The target is a DUF3568 family protein from Pseudomonadota.

Target sequence: MMRQVCNALLIASLTILTGCDPLSLTALGVGAGAGINHTVNGYTYHTFSEALPRVKQAALVALKRMSIKVESTEKNGVFETINAKSSGRSIELELEVISPKVTRLRSVARKNPFVMDSATAEEVIAQTRRALKG

Starting nanobody, numbered sequentially: QVQLVESGGGLVQAGGSLRLSCAASGLTLSGANLGWFRQAPGKEREFVAAISASGKTYYADSVKGRFTISRDNSKNTQYLQMNSLKPEDTAVYYCAAKYVHDGTELGDIKYWGQGTQVTVSS

Modelled complex:
Amino acid sequence: MMRQVCNALLIASLTILTGCDPLSLTALGVGAGAGINHTVNGYTYHTFSEALPRVKQAALVALKRMSIKVESTEKNGVFETINAKSSGRSIELELEVISPKVTRLRSVARKNPFVMDSATAEEVIAQTRRALKG
Amino acid sequence: QVQLVESGGGLVQAGGSLRLSCAASGLTLSGANLGWFRQAPGKEREFVAAISASGKTYYADSVKGRFTISRDNSKNTQYLQMNSLKPEDTAVYYCAAKYVHDGTELGDIKYWGQGTQVTVSS
């Protein structure tokens, strides 16, 4: 009886620490992911606590403020993609519906076919955040 | 089976010229973006030049004006003409190929050559 109670407590503690730790749940849900950029395989991600149409409009404002010309937009399921170009840069923004009021933006910019421009990609996100506040 | 094979490297005096070739087998280069990278001892591999499928060229600042990238689709080969060589150009040079519109994996260079040594003596 006491051994089973300790094992159950230990299993729950290990599950929280190894499988669903508070930092991991926060990063996937609301906390760190919603407030900071994440770079994975050269892509810069930012999660906004806003519906996709509002984030998309803010992203378009950001591109205009940066003098980045939109070339096309497309929708595929829960994704919307904005393709844009600037002097020697190719920019791709992908917006994903996470929930009705949460949108993840992936920002990618390239200097040439082989080399990324992460500074431009991050600035697009920063300007999108500013447009949402205004 | 895909292979990129560099050739044309060697020892050259400062101020001299070399032309590197990169021949492909198992893939057609005409639809690909092509590039050259180099790696000096103790340094990270760095971008040198690229030519897009449409023929637009790109150069690192350190080689602009001295190096010229080109492609010959009929020979399934790309070239790097290196003029006015300097000792700091000494490196292993690698060719690379990536197909157009493969933007979802930007850090994933699809095909690499084995490299050719370029040594520039003063």

All structures and binding effects here are computed, not measured, and may be mistaken.

## Variant 1

Leu106Arg + Gly107Tyr changes the binder's CDR3, where Leu106 has no lasting target contact and Gly107 grazes target Asn41. The resulting binder is predicted to be about as tight as the starting design, which remains the reference. In a shifted pose, binder Arg106 meets target Phe79 and forms a salt bridge with Glu94, while Tyr107 finds no regular partner. Binder Glu105 pairs with target Arg110. Repulsion may offset these gains, since the new arginine lies near target Arg106, and Glu105 near target Glu92.

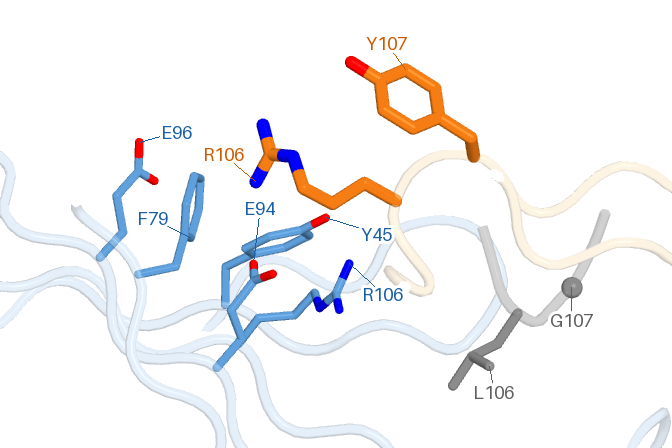
Leu106Arg + Gly107Tyr near target Phe79, Glu94 and Arg106, with old side chains gray, new ones orange and target residues blue. Each close-up shows one of several predicted models, with close polar atoms joined by dashes; the discussion ignores those that don't recur across predictions.

## Variant 2

Ala50Asn + Tyr58Lys alters CDR2, where Ala50 rests against target Phe114, and Tyr58 against target Asn112 and Pro113. Introducing the pair is predicted to lower binding sharply. No reliable pose emerges, plausibly because polar side chains suit the nonpolar Pro113 and Phe114 poorly.

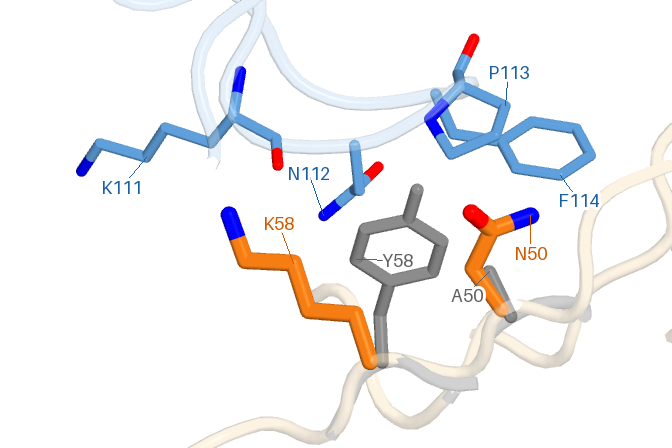
Ala50Asn + Tyr58Lys overlaid on the reference pose, with target Asn112, Pro113 and Phe114.

## Variant 3

Gly35Tyr + Ile109Gln replaces a CDR1 glycine that brushes target Phe114 and a CDR3 isoleucine without sustained contact. Predicted affinity stands far below that of the reference. The complex cannot be modelled with confidence, but a tyrosine at 35 may crowd the space Phe114 occupies.

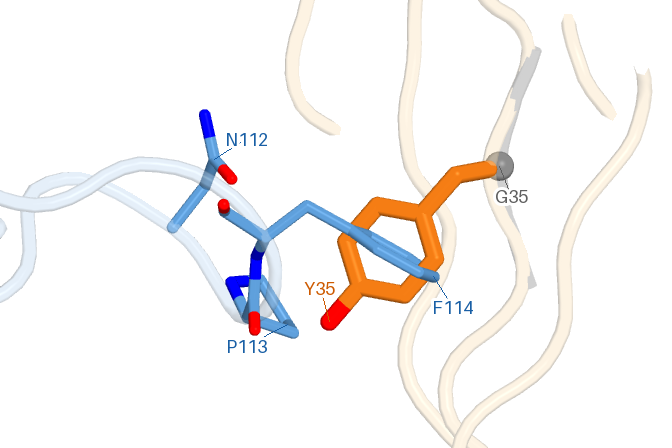
Gly35Tyr overlaid on the reference pose, with target Pro113 and Phe114.

## Variant 4

In Asn33Trp + Thr104Val, the original CDR1 asparagine lies against target Pro113 and Phe114, and the CDR3 threonine skims target Tyr43. The computed binding outlook is negative. The pose is uncertain, though tryptophan may be too large for position 33.

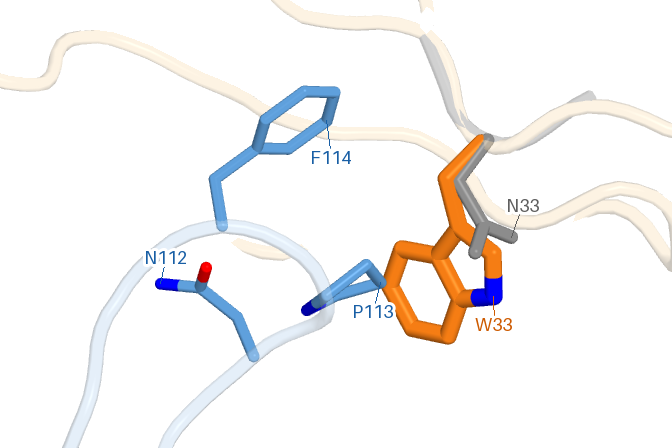
Asn33Trp overlaid on the reference pose, with target Pro113 and Phe114.

## Variant 5

Ala50Asp + Glu105Thr removes the alanine beside target Phe114 and a CDR3 glutamate with no stable partner in the reference. The pair greatly weakens the predicted interaction. No dependable pose results, and the cost of burying a carboxylate against a phenyl ring is a likely cause.

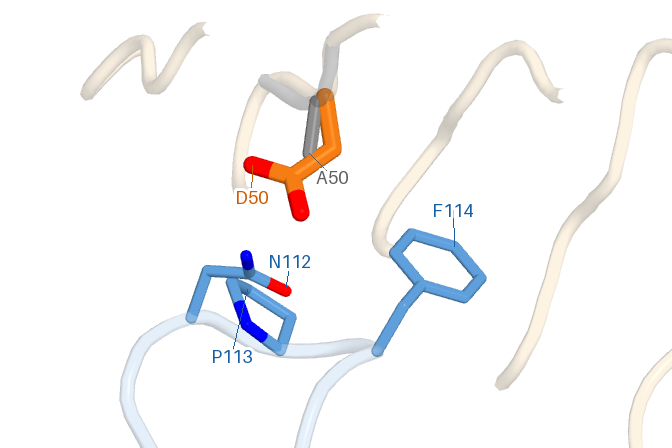
Ala50Asp overlaid on the reference pose, with target Pro113 and Phe114.

## Variant 6

Asp102Ser + Thr104Lys makes CDR3 more positive. Asp102 has no persistent contact, and Thr104 only just reaches target Tyr43. In the prediction, the change appears neutral. The pose moves, Lys104 makes a backbone hydrogen bond with target Arg106, and binder Asp108 bonds to Tyr43, while Ser102 stays unengaged. These contacts bring no evident net gain, and the reference is kept.

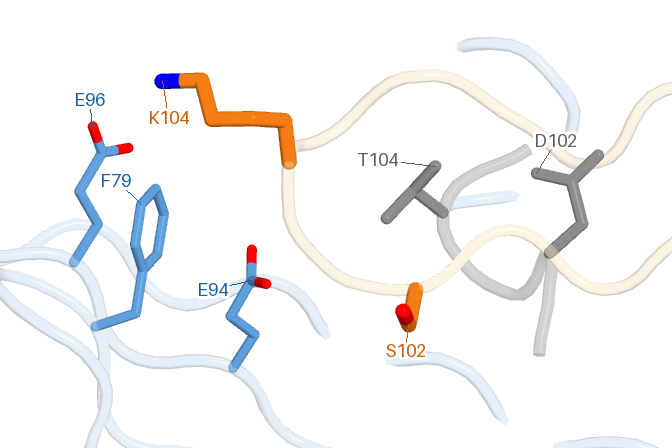
Asp102Ser + Thr104Lys with target Phe79, Glu94 and Glu96.

## Variant 7

Gly35Asp + Leu106Ile affects the glycine bordering target Phe114 and the unengaged CDR3 leucine. The result is a far looser predicted binder than the reference. Its placement is unresolved, but added bulk and charge near Phe114 seem likelier causes than the conservative change at 106.

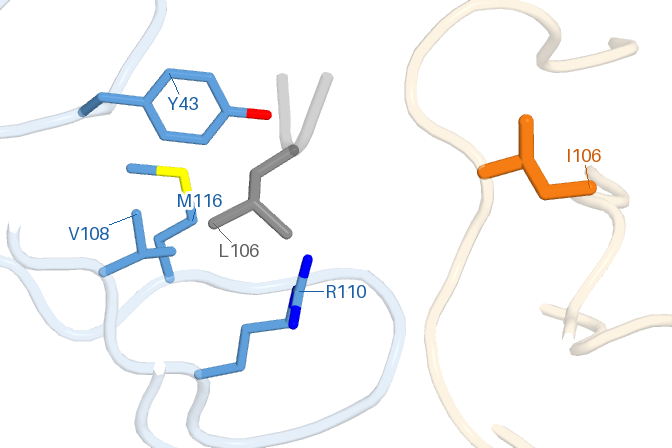
Leu106Ile overlaid on the reference pose, with target Tyr43, Arg110 and Met116.

## Variant 8

Gly35Phe + Tyr58His replaces the same glycine and the tyrosine covering target Asn112 and Pro113. Introducing both is expected to lower binding severely, and no trustworthy pose is found. Aromatic and acidic replacements at 35 fare alike, suggesting a lack of room, although each comes with a second mutation.

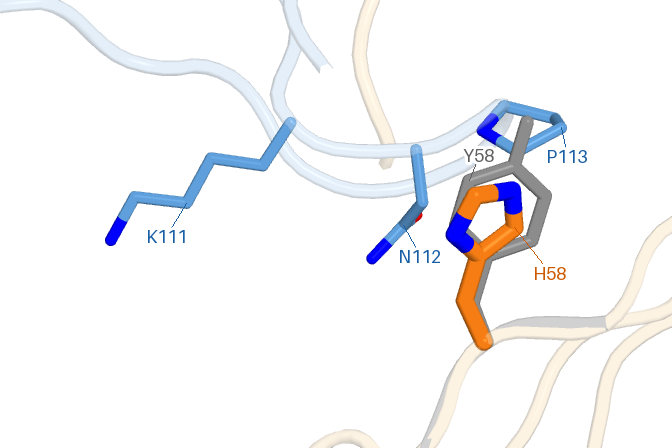
Tyr58His overlaid on the reference pose, with target Lys111, Asn112 and Pro113.

## Variant 9

Ala96Gly + Gly103Leu changes CDR3, where Ala96 contacts target Phe114 and Gly103 lightly touches target Tyr43. Modelled affinity falls below that of the reference, with no well-defined pose. Losing the methyl group may leave a gap beside Phe114, or leucine may restrict the loop's shape.

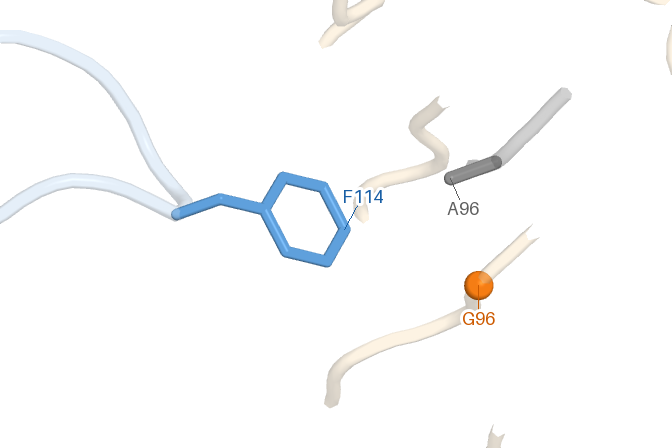
Ala96Gly with target Phe114.

## Variant 10

Asn33Trp + Leu34Trp enlarges two CDR1 neighbours: Asn33 meets target Pro113 and Phe114, while Leu34 scarcely reaches Phe114. The predicted outlook for binding is unfavorable. The binder cannot be placed reliably, and two indole rings may overfill or distort this region.

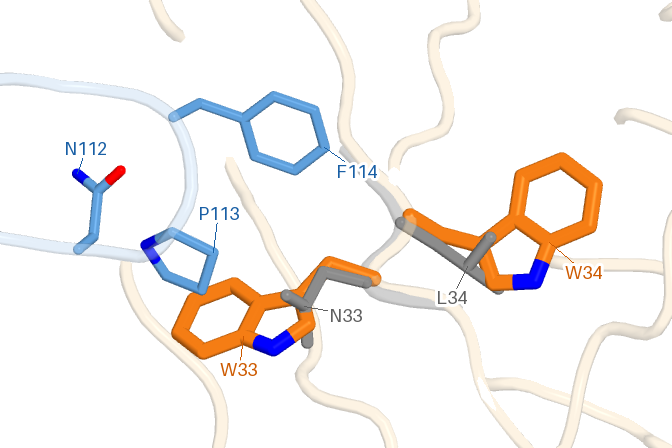
Asn33Trp + Leu34Trp overlaid on the reference pose, with target Pro113 and Phe114.

## Variant 11

Asn33Phe + Tyr58Phe alters two residues that share contact with target Pro113. Together they weaken the modelled interaction and leave the pose in doubt. A bulky ring at 33 may again be responsible, though loss of the Tyr58 hydroxyl could also matter.

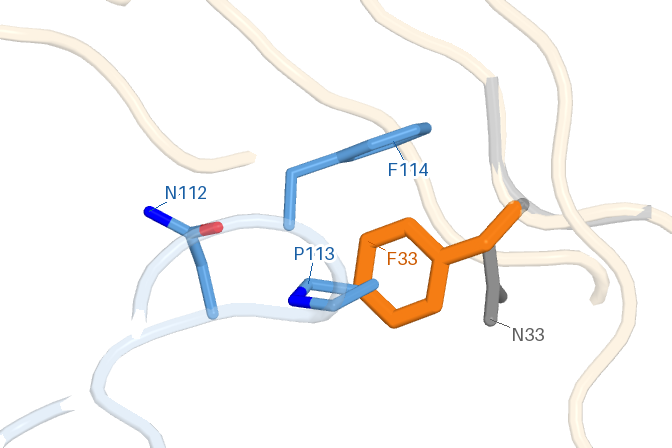
Asn33Phe overlaid on the reference pose, with target Pro113 and Phe114.

## Variant 12

Ala96Val + Gly107Tyr replaces the alanine against target Phe114 and the glycine grazing target Asn41. The pair appears to boost predicted binding, and this variant becomes the reference. Val96 keeps the Phe114 contact, while Tyr107 has no consistent partner. As the pose adjusts, binder Glu105 settles against target Tyr43 and binder Lys110 against Phe114. Valine may fill space better than alanine, consistent with the loss in the variant carrying glycine there.

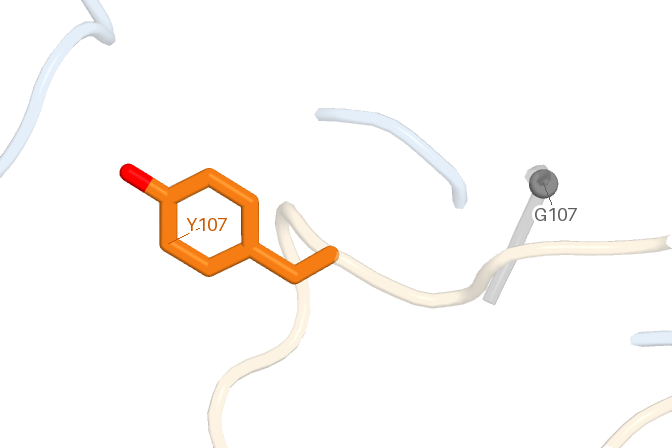
Gly107Tyr, with no target residue near enough to draw.

## Variant 13

In Leu34Ile + Leu106Ala, both leucines make only glancing contacts in the new reference: Leu34 with target Phe114, and Leu106 with target Cys20, Val40 and Asn41. The resulting binder is computed to be about as tight as the reference, which is retained. Ile34 still brushes Phe114 and Ala106 has no lasting contact, suggesting that the leucine at 106 contributes little.

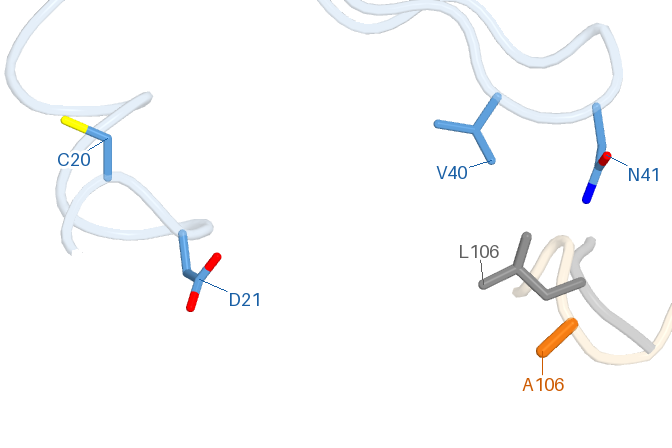
Leu106Ala with target Cys20, Val40 and Asn41.

## Variant 14

Thr104Asp + Leu106Ala shortens the same leucine and replaces a threonine that now lacks regular contact. Introducing them is predicted to raise binding, and both are carried into a new reference. In an altered pose, Asp104 forms salt bridges with target Arg3 and Arg106 and a hydrogen bond with target Tyr45. Ala106 lies against target Tyr43 and makes a backbone hydrogen bond with Asn41.

Binder Tyr107 now reaches target Val40, and binder Lys98 no longer sits close to target Arg110. Against this, binder Glu105 approaches target Glu92, and binder Gly103 loses a backbone bond to target Arg106. Comparison with variant 13 points to the aspartate's charge pairing, without isolating it.

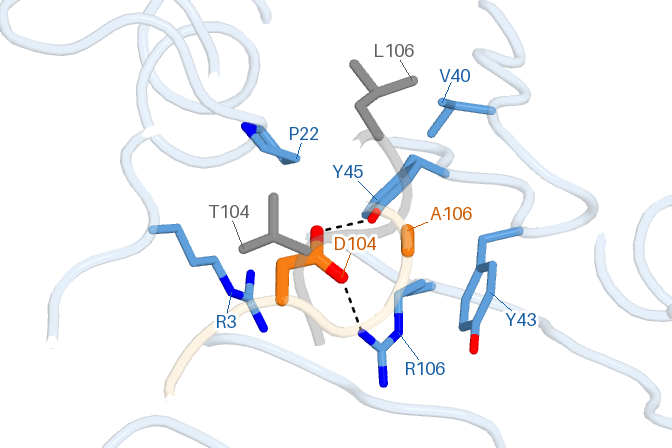
Thr104Asp + Leu106Ala with target Arg3, Tyr43, Tyr45 and Arg106.

## Variant 15

Leu34Ile + Glu105Pro changes the leucine at the edge of target Phe114 and a well-connected glutamate. Glu105 packs against and hydrogen-bonds to target Tyr43 and pairs with Arg110, but lies near Glu92. The predicted binding outlook is neutral, so the reference stays. Ile34 behaves like leucine, Pro105 contacts target Tyr43 and Arg106, and binder Asp104 loses target Arg3. New packing and relief of repulsion may balance the lost polar contacts.

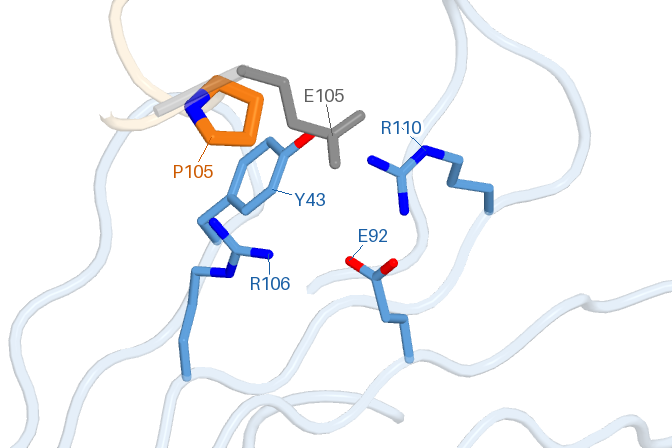
Glu105Pro with target Tyr43, Glu92, Arg106 and Arg110.

## Variant 16

Asn33His + Glu105Pro replaces that glutamate and the asparagine against target Pro113 and Phe114. The combination weakens the predicted interaction. His33 keeps both contacts and Pro105 meets target Tyr43, but the pose changes. Binder Asp104 loses target Arg3 and Tyr45, and binder Lys98 again nears target Arg110, which together may explain the decline.

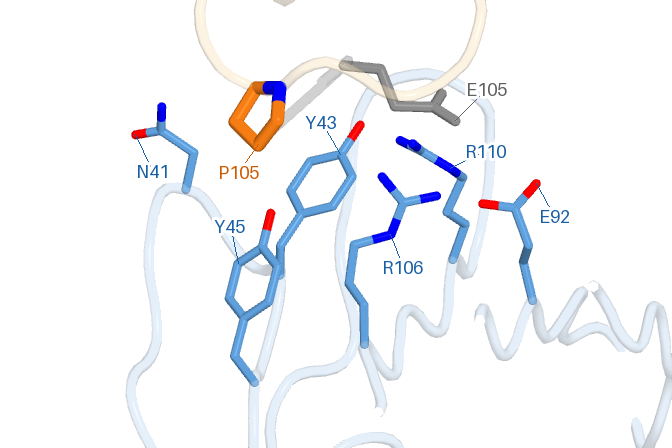
Glu105Pro with target Tyr43, Tyr45, Arg106 and Arg110.

## Variant 17

Asn33His + Leu34Ile changes the asparagine beside target Pro113 and Phe114 and the leucine skimming Phe114. By prediction, the pair improves binding, and it joins the reference. His33 and Ile34 touch the same residues as their predecessors, so the contacts do not explain the gain, and neither mutation is tested alone.

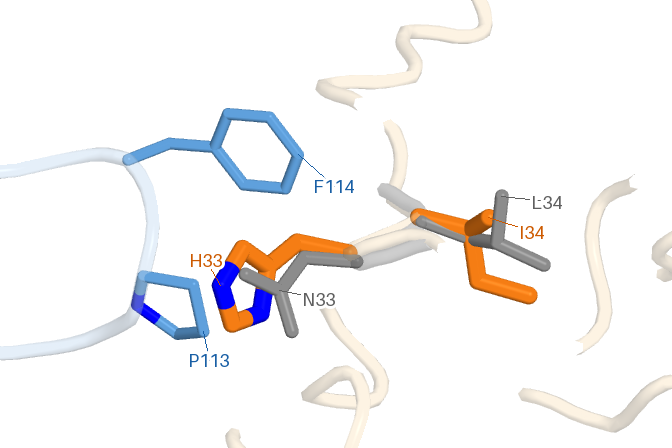
Asn33His + Leu34Ile with target Pro113 and Phe114.

## What the target asks of a binder

The best design is variant 17, carrying Asn33His + Leu34Ile + Ala96Val + Thr104Asp + Leu106Ala + Gly107Tyr. Its predicted binding is far better than the start's, with moderate confidence in the modelled interface.

Final sequence: QVQLVESGGGLVQAGGSLRLSCAASGLTLSGAHIGWFRQAPGKEREFVAAISASGKTYYADSVKGRFTISRDNSKNTQYLQMNSLKPEDTAVYYCVAKYVHDGDEAYDIKYWGQGTQVTVSS

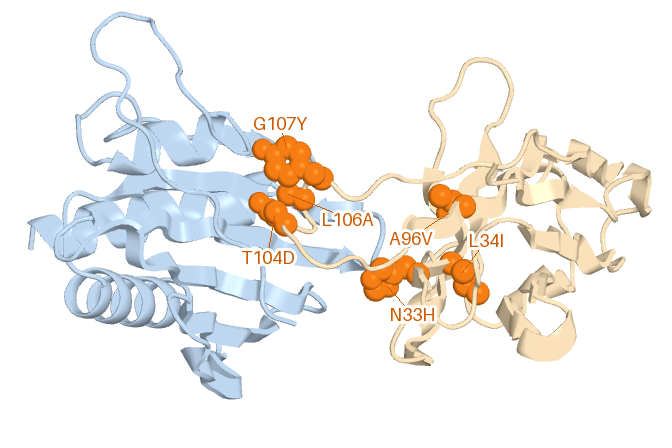
The final complex, with the target pale blue, the binder pale orange and side chains that differ from the start as orange spheres.

The predictions favor a snug, largely nonpolar pocket around target Phe114 and its neighbours Asn112, Pro113 and Val115. The binder builds it from aromatic Phe37, Phe47 and Tyr58, small Ala50, Val96 and His33, with further packing from Lys98 and Lys110. Glycine at 35 probably leaves necessary room.

In CDR3, they favor aspartate at 104 facing target Arg3, Arg106 and Tyr45, together with alanine at 106 against target Tyr43 and Tyr45, and tyrosine at 107 against target Val40. Glutamate at 105 engages target Tyr43 and Arg110, and proline offers no evident advantage.

The predictions disfavor larger residues at 35, asparagine or aspartate at 50, tryptophan or phenylalanine at 33, glycine at 96 and replacement of Tyr58. Because all mutations come in pairs, each single-position preference remains an inference.